# Shaping a minibinder against a DUF4406 protein

The target is the DUF4406 domain-containing protein from Lancefieldella rimae.

Target sequence: MNIEIMADDLSDKETIKLHNLVRKNPHLKDLVKLISEIQGKSVFLSGPITGVDGYKDRFADAAEVIKALGANTVFNPAAEIPDNTEREEAMRICTGKIITSDCVITLPGWQDSEGACFEYVASEICGITHYELKELITKSVLQQIKEDKGDSDDR

Starting minibinder: DESEEIKLIVSIMLKHLKKFMRVFEMIIEVLEKKVEEDEDEEDKEEIEYFRNVYEIIKDIYEEFKNQ

This is the structural model for those sequences.
């Protein structure tokens, strides 16, 4: 029998290949397992909308990643709030969701958005934990690396 | 057990691998614009980190896609 007969059992071949890929790339395994900061939490997703081409895709992609990293729920205002909603009503909806969320995660470029900046200040004043998506990903990976080195280093 | 954990992680990665790539592209794009403006060494190191992570994710995606 040749290799093509084994290739007809693609699930076994794909499983072996995927297993080796995960073993080869421990950052991805540790990243998923080490996202303790958002594990099981409700997340409000905040970021720039006005003047950003493809903002709906950016919010959707980020929301899926955040949920895959362990968030229980992610409120995506770009998807949850109808496009024809007036600005003041949209901000009232977002404010209501923020104050009942466990944390806020901001997308890259949030500093250039009035809405995202307001949401950041509101979370700060209300004592609701907030993270930048960039720093959340970086912090998780770097913290694991430091802990591994700390086991062998006196720091 | 460890086998079930790896299967779960692999399932999450495959289901969202392109989305992970897209998020890292977004981060890199913003950081590149910032470095063009100020030439900060810490920003350059941060770009290098995210590019390295992106290339790892991309290599896994291309390898799986080309299987």

Every structure and outcome here is a computational prediction, not a laboratory measurement.

## The binder's three helices

The first candidate carries K19E, F20H and F24V, which are predicted to weaken affinity. They reverse a charge and remove two phenylalanines from helix 2. Neither binder is placed reliably on the target, so contacts cannot explain the loss. The start remains the working design.

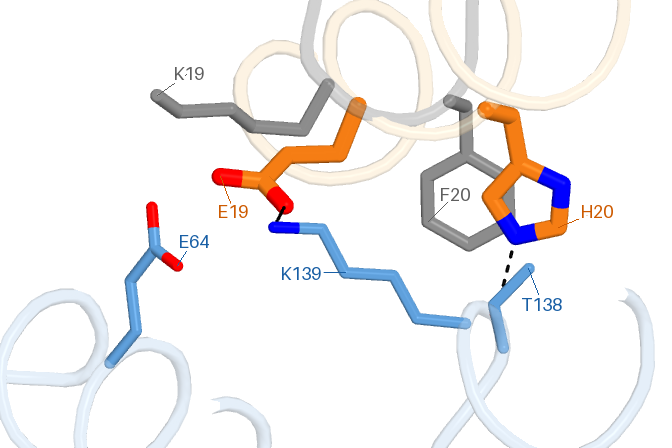
K19E and F20H near target Glu64, Thr138 and Lys139, with old side chains in gray overlaid on the new pose, new ones in orange and target residues in blue. Here and below, any dashes link polar atoms that lie close in one sampled model; the description keeps to bonds found in a majority of the models.

Computationally, the binder carrying K19E, F50G and F64M binds comparably to the working design. Helix 3 loses two aromatic rings, and the placement stays uncertain.

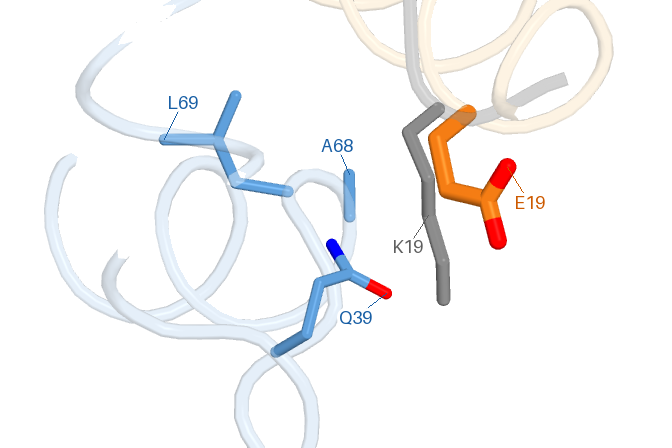
K19E near target Gln39, Ala68 and Leu69.

With E5R, I12G and I57L, modelled target engagement is about the same. Helix 1 takes a charge reversal and a flexible glycine, and helix 3 a conservative swap, but no clear binding mode emerges.

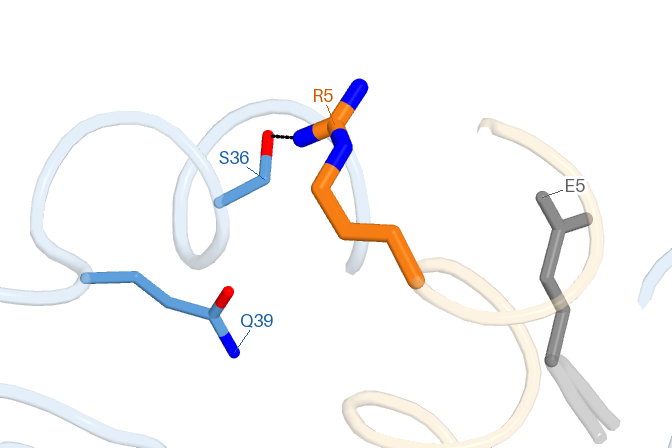
E5R near target Ser36 and Gln39.

I6E, F20S and R22Y weaken predicted affinity. Making two hydrophobic positions polar may remove useful surface, though there are no dependable contacts to support that inference.

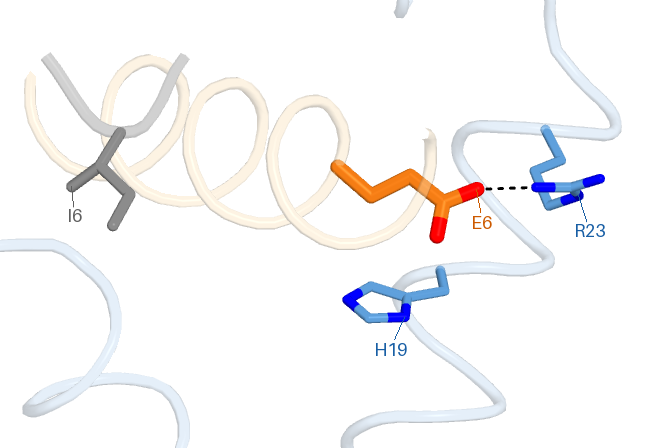
I6E near target His19 and Arg23.

The candidate with I6V, I9K and F24W is computed to bind less favorably than the working design. Helix 1 loses hydrophobic bulk while helix 2 gains a larger ring; with the pose unresolved, the cause is unknown.

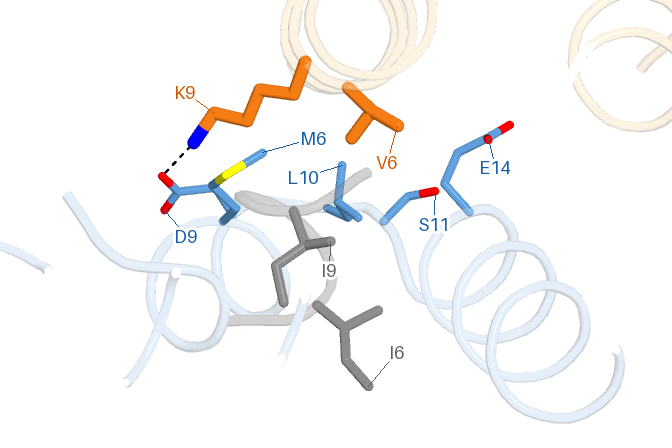
I9K and I6V near target Met6, Asp9, Leu10 and Glu14.

V10Y has little effect on predicted engagement. Replacing a small branched side chain on helix 1 with a phenol ring does not settle the pose.

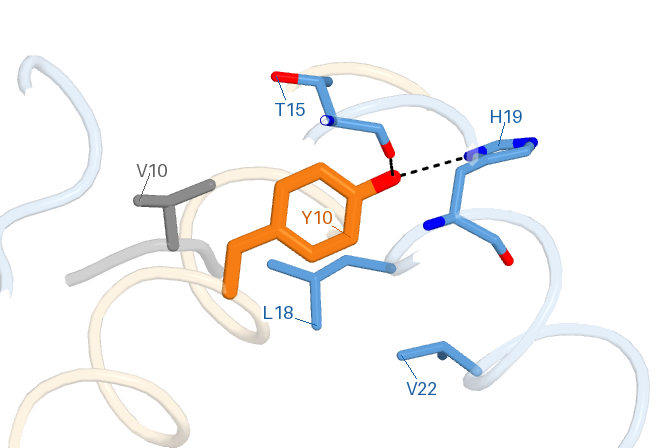
V10Y near target Leu18, His19 and Val22.

I60F leaves predicted affinity about as it is. This helix 3 position becomes aromatic but stays hydrophobic, and its partners remain uncertain.

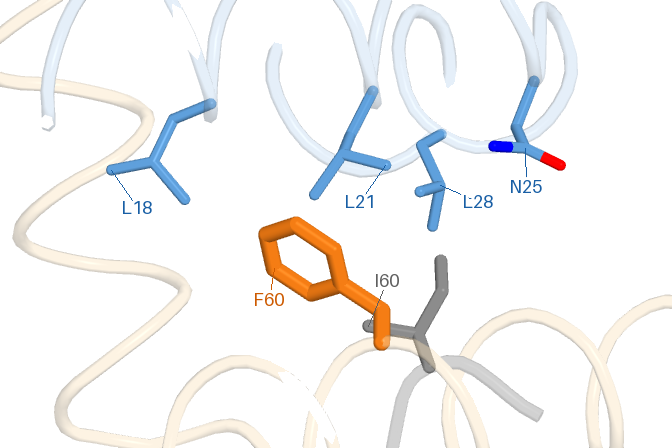
I60F near target Leu18, Leu21, Asn25 and Leu28.

In the model, the binder with E5Q, F24L and Y49M binds much like the working design. Removing a charge and two rings yields no trustworthy placement. None of the mutations so far is carried forward.

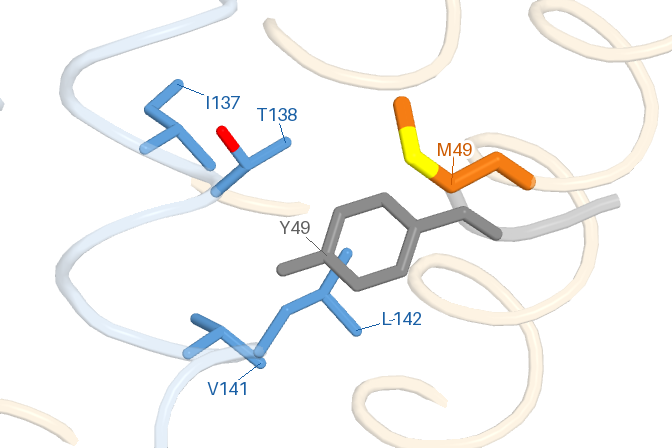
Y49M near target Ile137, Thr138, Val141 and Leu142.

## Helix 2 and the surface around target Asp61

With K19H, predicted engagement improves greatly. The binder now adopts a defined pose, in which its His19 on helix 2 hydrogen-bonds to target Asp61 and rests against target Glu64. Lysine might seem the natural partner for these acids, but the shorter, less flexible histidine may fit them more precisely. This lone mutation earns the credit and enters the working design.

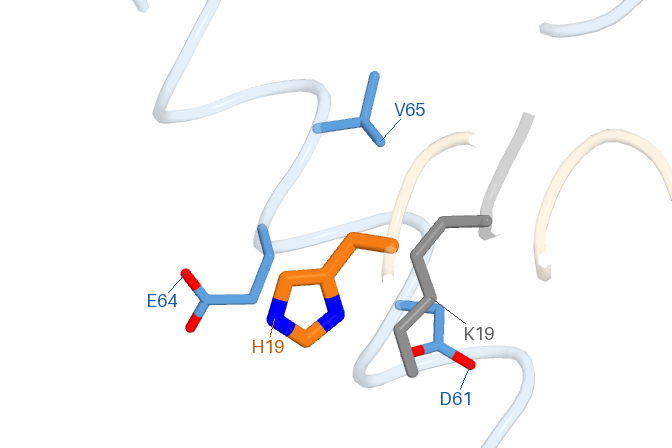
K19H near target Asp61, Glu64 and Val65.

F24L, E29W and K33Q sharply weaken predicted affinity. Binder Glu29 forms a salt bridge with target Arg58, whereas Trp29 lies against target Gln143 in a different pose. Binder position 24 loses its glancing contact with target Leu28 and Ile137, and position 33 has no stable partner either way. The lost charge pair is a plausible cause, but it is not tested alone.

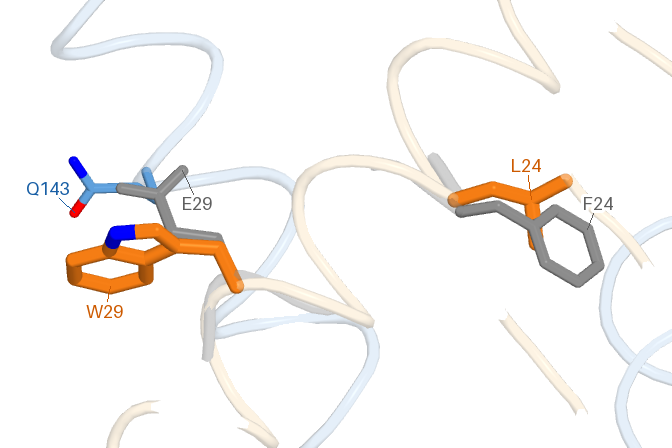
E29W and F24L, with target Gln143.

Computationally, the binder carrying H19F, E46D and E63M binds far less favorably than the working design. Phenylalanine cannot make histidine's hydrogen bond and instead meets target Ile35 and Leu69 in another pose. On helix 3, the shorter Asp46 loses the salt bridge to target Lys134, and neutral Met63 loses the one to target Lys17. Removing a like-charge pairing with target Glu14 apparently does not compensate.

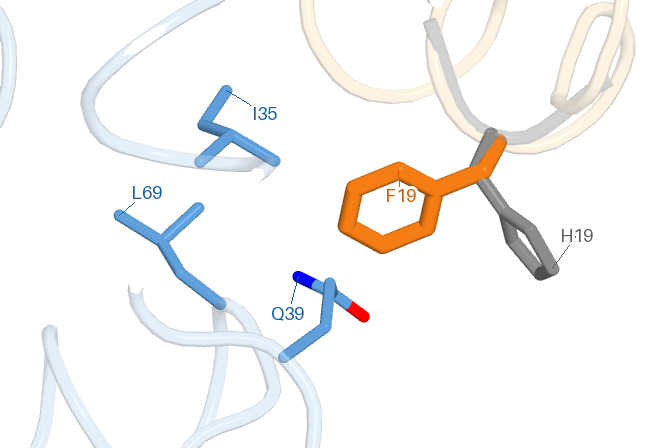
H19F near target Ile35, Gln39 and Leu69.

With V23F, E42Q and Q67D, modelled engagement is reduced. Binder Val23 contacts target Asp61 and Val65, while the larger Phe23 reaches target Val65, Leu133 and Ile137. Binder Gln42 also gains a partner in target Leu142. However, binder Met26 leaves target Pro108, and the binder's last residue trades a hydrogen bond to target Glu14 for likely repulsion. These costs may outweigh the added packing. The working design still carries only K19H.

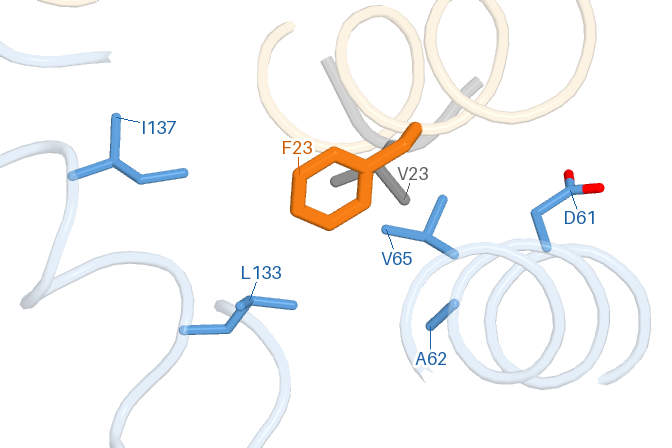
V23F near target Asp61, Val65, Leu133 and Ile137.

## Helix 1 and the target's leucine-rich surface

K7V, S11L and V53L greatly improve predicted affinity. On helix 1, Lys7 and Ser11 have no lasting partners, whereas Val7 sits against target Leu18, His19 and Val22, and Leu11 against target Leu10 and Leu18. On helix 3, position 53 moves from target Leu28 to Leu31.

The pose shifts too: binder Ile6 leaves target His19 and Arg23 for Leu28, binder Met13 gains target Leu31, and binder Glu2 loses its salt bridge to target Lys29. Covering nonpolar surface with nonpolar side chains probably drives the gain, though the individual shares are unknown. All three mutations are kept.

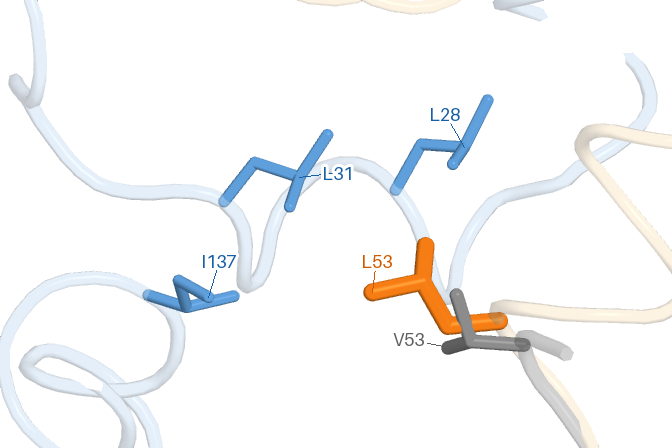
V53L near target Leu28, Leu31 and Ile137.

The candidate with D1S, I9F and N52K is computed to bind more favorably than the working design. Binder Ile9 touches target Leu31 and Ile35; Phe9 spans target Leu31, Val32, Leu34, Leu69 and Ile137, suggesting that the broad ring fills this hydrophobic site better. Binder Lys52 lies against target His27, which asparagine only grazes, and position 1 remains without a steady partner. Although some packing on target Ile3, Met6 and Lys29 is lost, the three mutations join the working design together.

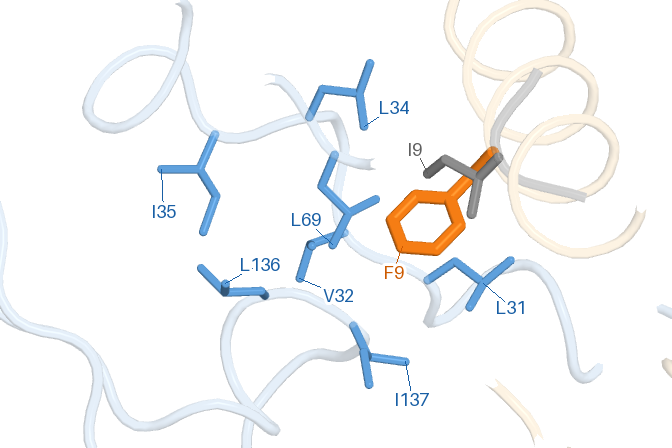
I9F near target Leu31, Val32, Leu34, Leu69 and Ile137.

## Helices 1 and 3 around target Leu18 and Leu21

With H19K, I56Y and I60F, predicted engagement falls steeply. Binder Lys19 forms a salt bridge to target Asp61 in place of histidine's hydrogen bond. Binder Ile56 nestles against target Asn25, His27 and Leu28, while Tyr56 touches target Leu21 and hydrogen-bonds to Asn25. Binder Phe60 keeps target Leu21 and adds Lys17 and Leu18.

Meanwhile, binder Val23, Lys52 and Glu63 lose contacts with target Val65, His27 and Lys17, respectively. The two rings may disturb the fit of helix 3, but their effect cannot be separated from the loss of histidine. I60F alone is roughly neutral only in the unsettled starting design, which says little about this pose.

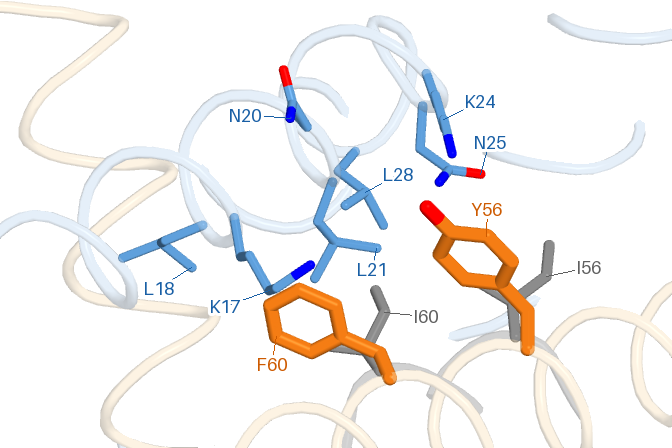
I56Y and I60F near target Lys17, Leu18, Leu21 and Asn25.

I6S, L11M and F64V weaken predicted affinity by a large margin. Binder Ile6 covers target Val22 and Leu28, but small, polar serine only brushes Val22. Shrinking binder Phe64 to valine keeps target Glu14 and gives up Leu18. Binder Met11 retains leucine's partners and adds target Ile5, so lost hydrophobic coverage at positions 6 and 64 seems the likelier explanation.

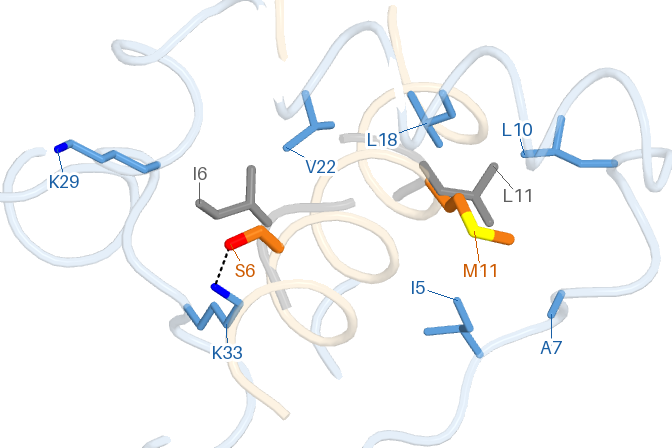
L11M and I6S near target Ile5, Leu10, Leu18 and Val22.

Computationally, the binder carrying V10W, H19Y and I60L binds much less favorably than the working design. Binder Val10 contacts target Val22; Trp10 instead reaches target Leu18, Leu28, Leu31 and Val32 and hydrogen-bonds to the Leu28 backbone. Its neighbors Phe9 and Met13 lose target Leu31, and binder Ile12 loses target Ala68, suggesting that the indole displaces existing packing. Binder Tyr19 stays beside target Asp61 and Glu64 without the hydrogen bond, while binder Leu60 adds target Leu28 to Leu21. Crowding, the missing bond or both could be responsible.

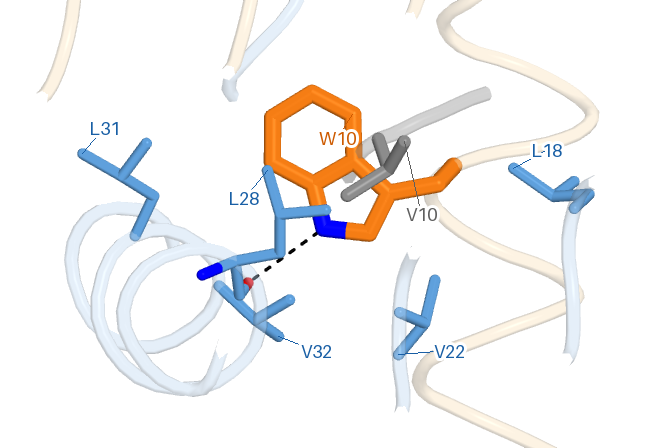
V10W near target Leu18, Val22, Leu28, Leu31 and Val32.

## The whole interface

The best design carries D1S, K7V, I9F, S11L, K19H, N52K and V53L. It has a confidently modelled interface and is predicted to bind far better than the start.

Final sequence: SESEEIVLFVLIMLKHLKHFMRVFEMIIEVLEKKVEEDEDEEDKEEIEYFRKLYEIIKDIYEEFKNQ

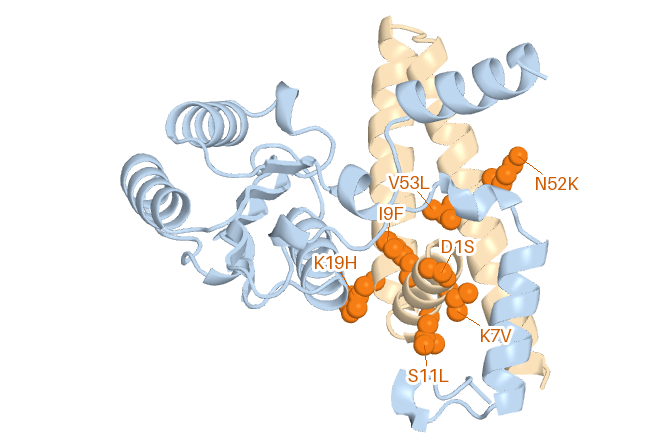
The final complex, with the target in pale blue, the binder in pale orange and side chains that differ from the start as orange spheres.

The predictions favor a hydrophobic face on helix 1. Binder Ile6, Val7, Val10 and Leu11 cover the surface around target Leu18 and Val22, and aromatic Phe9 sits among target Leu31, Leu34, Leu69 and Ile137. Helix 3 extends this face with aliphatic Leu53, Ile56 and Ile60 and the ring of Phe64. Most of these preferences are inferred from grouped mutations.

On the polar side, the clearest preference is for histidine at binder position 19, hydrogen-bonded to target Asp61. The favored designs also keep glutamates at binder positions 29 and 46, paired with target Arg58 and Lys134.

The predictions disfavor combinations that break these pairs, shrink binder positions 6 and 64, place an acid beside target Glu14, or put large rings at binder positions 10, 23, 56 and 60. They favor added bulk where it appears to fill nonpolar space while leaving the main contacts of its neighbors intact.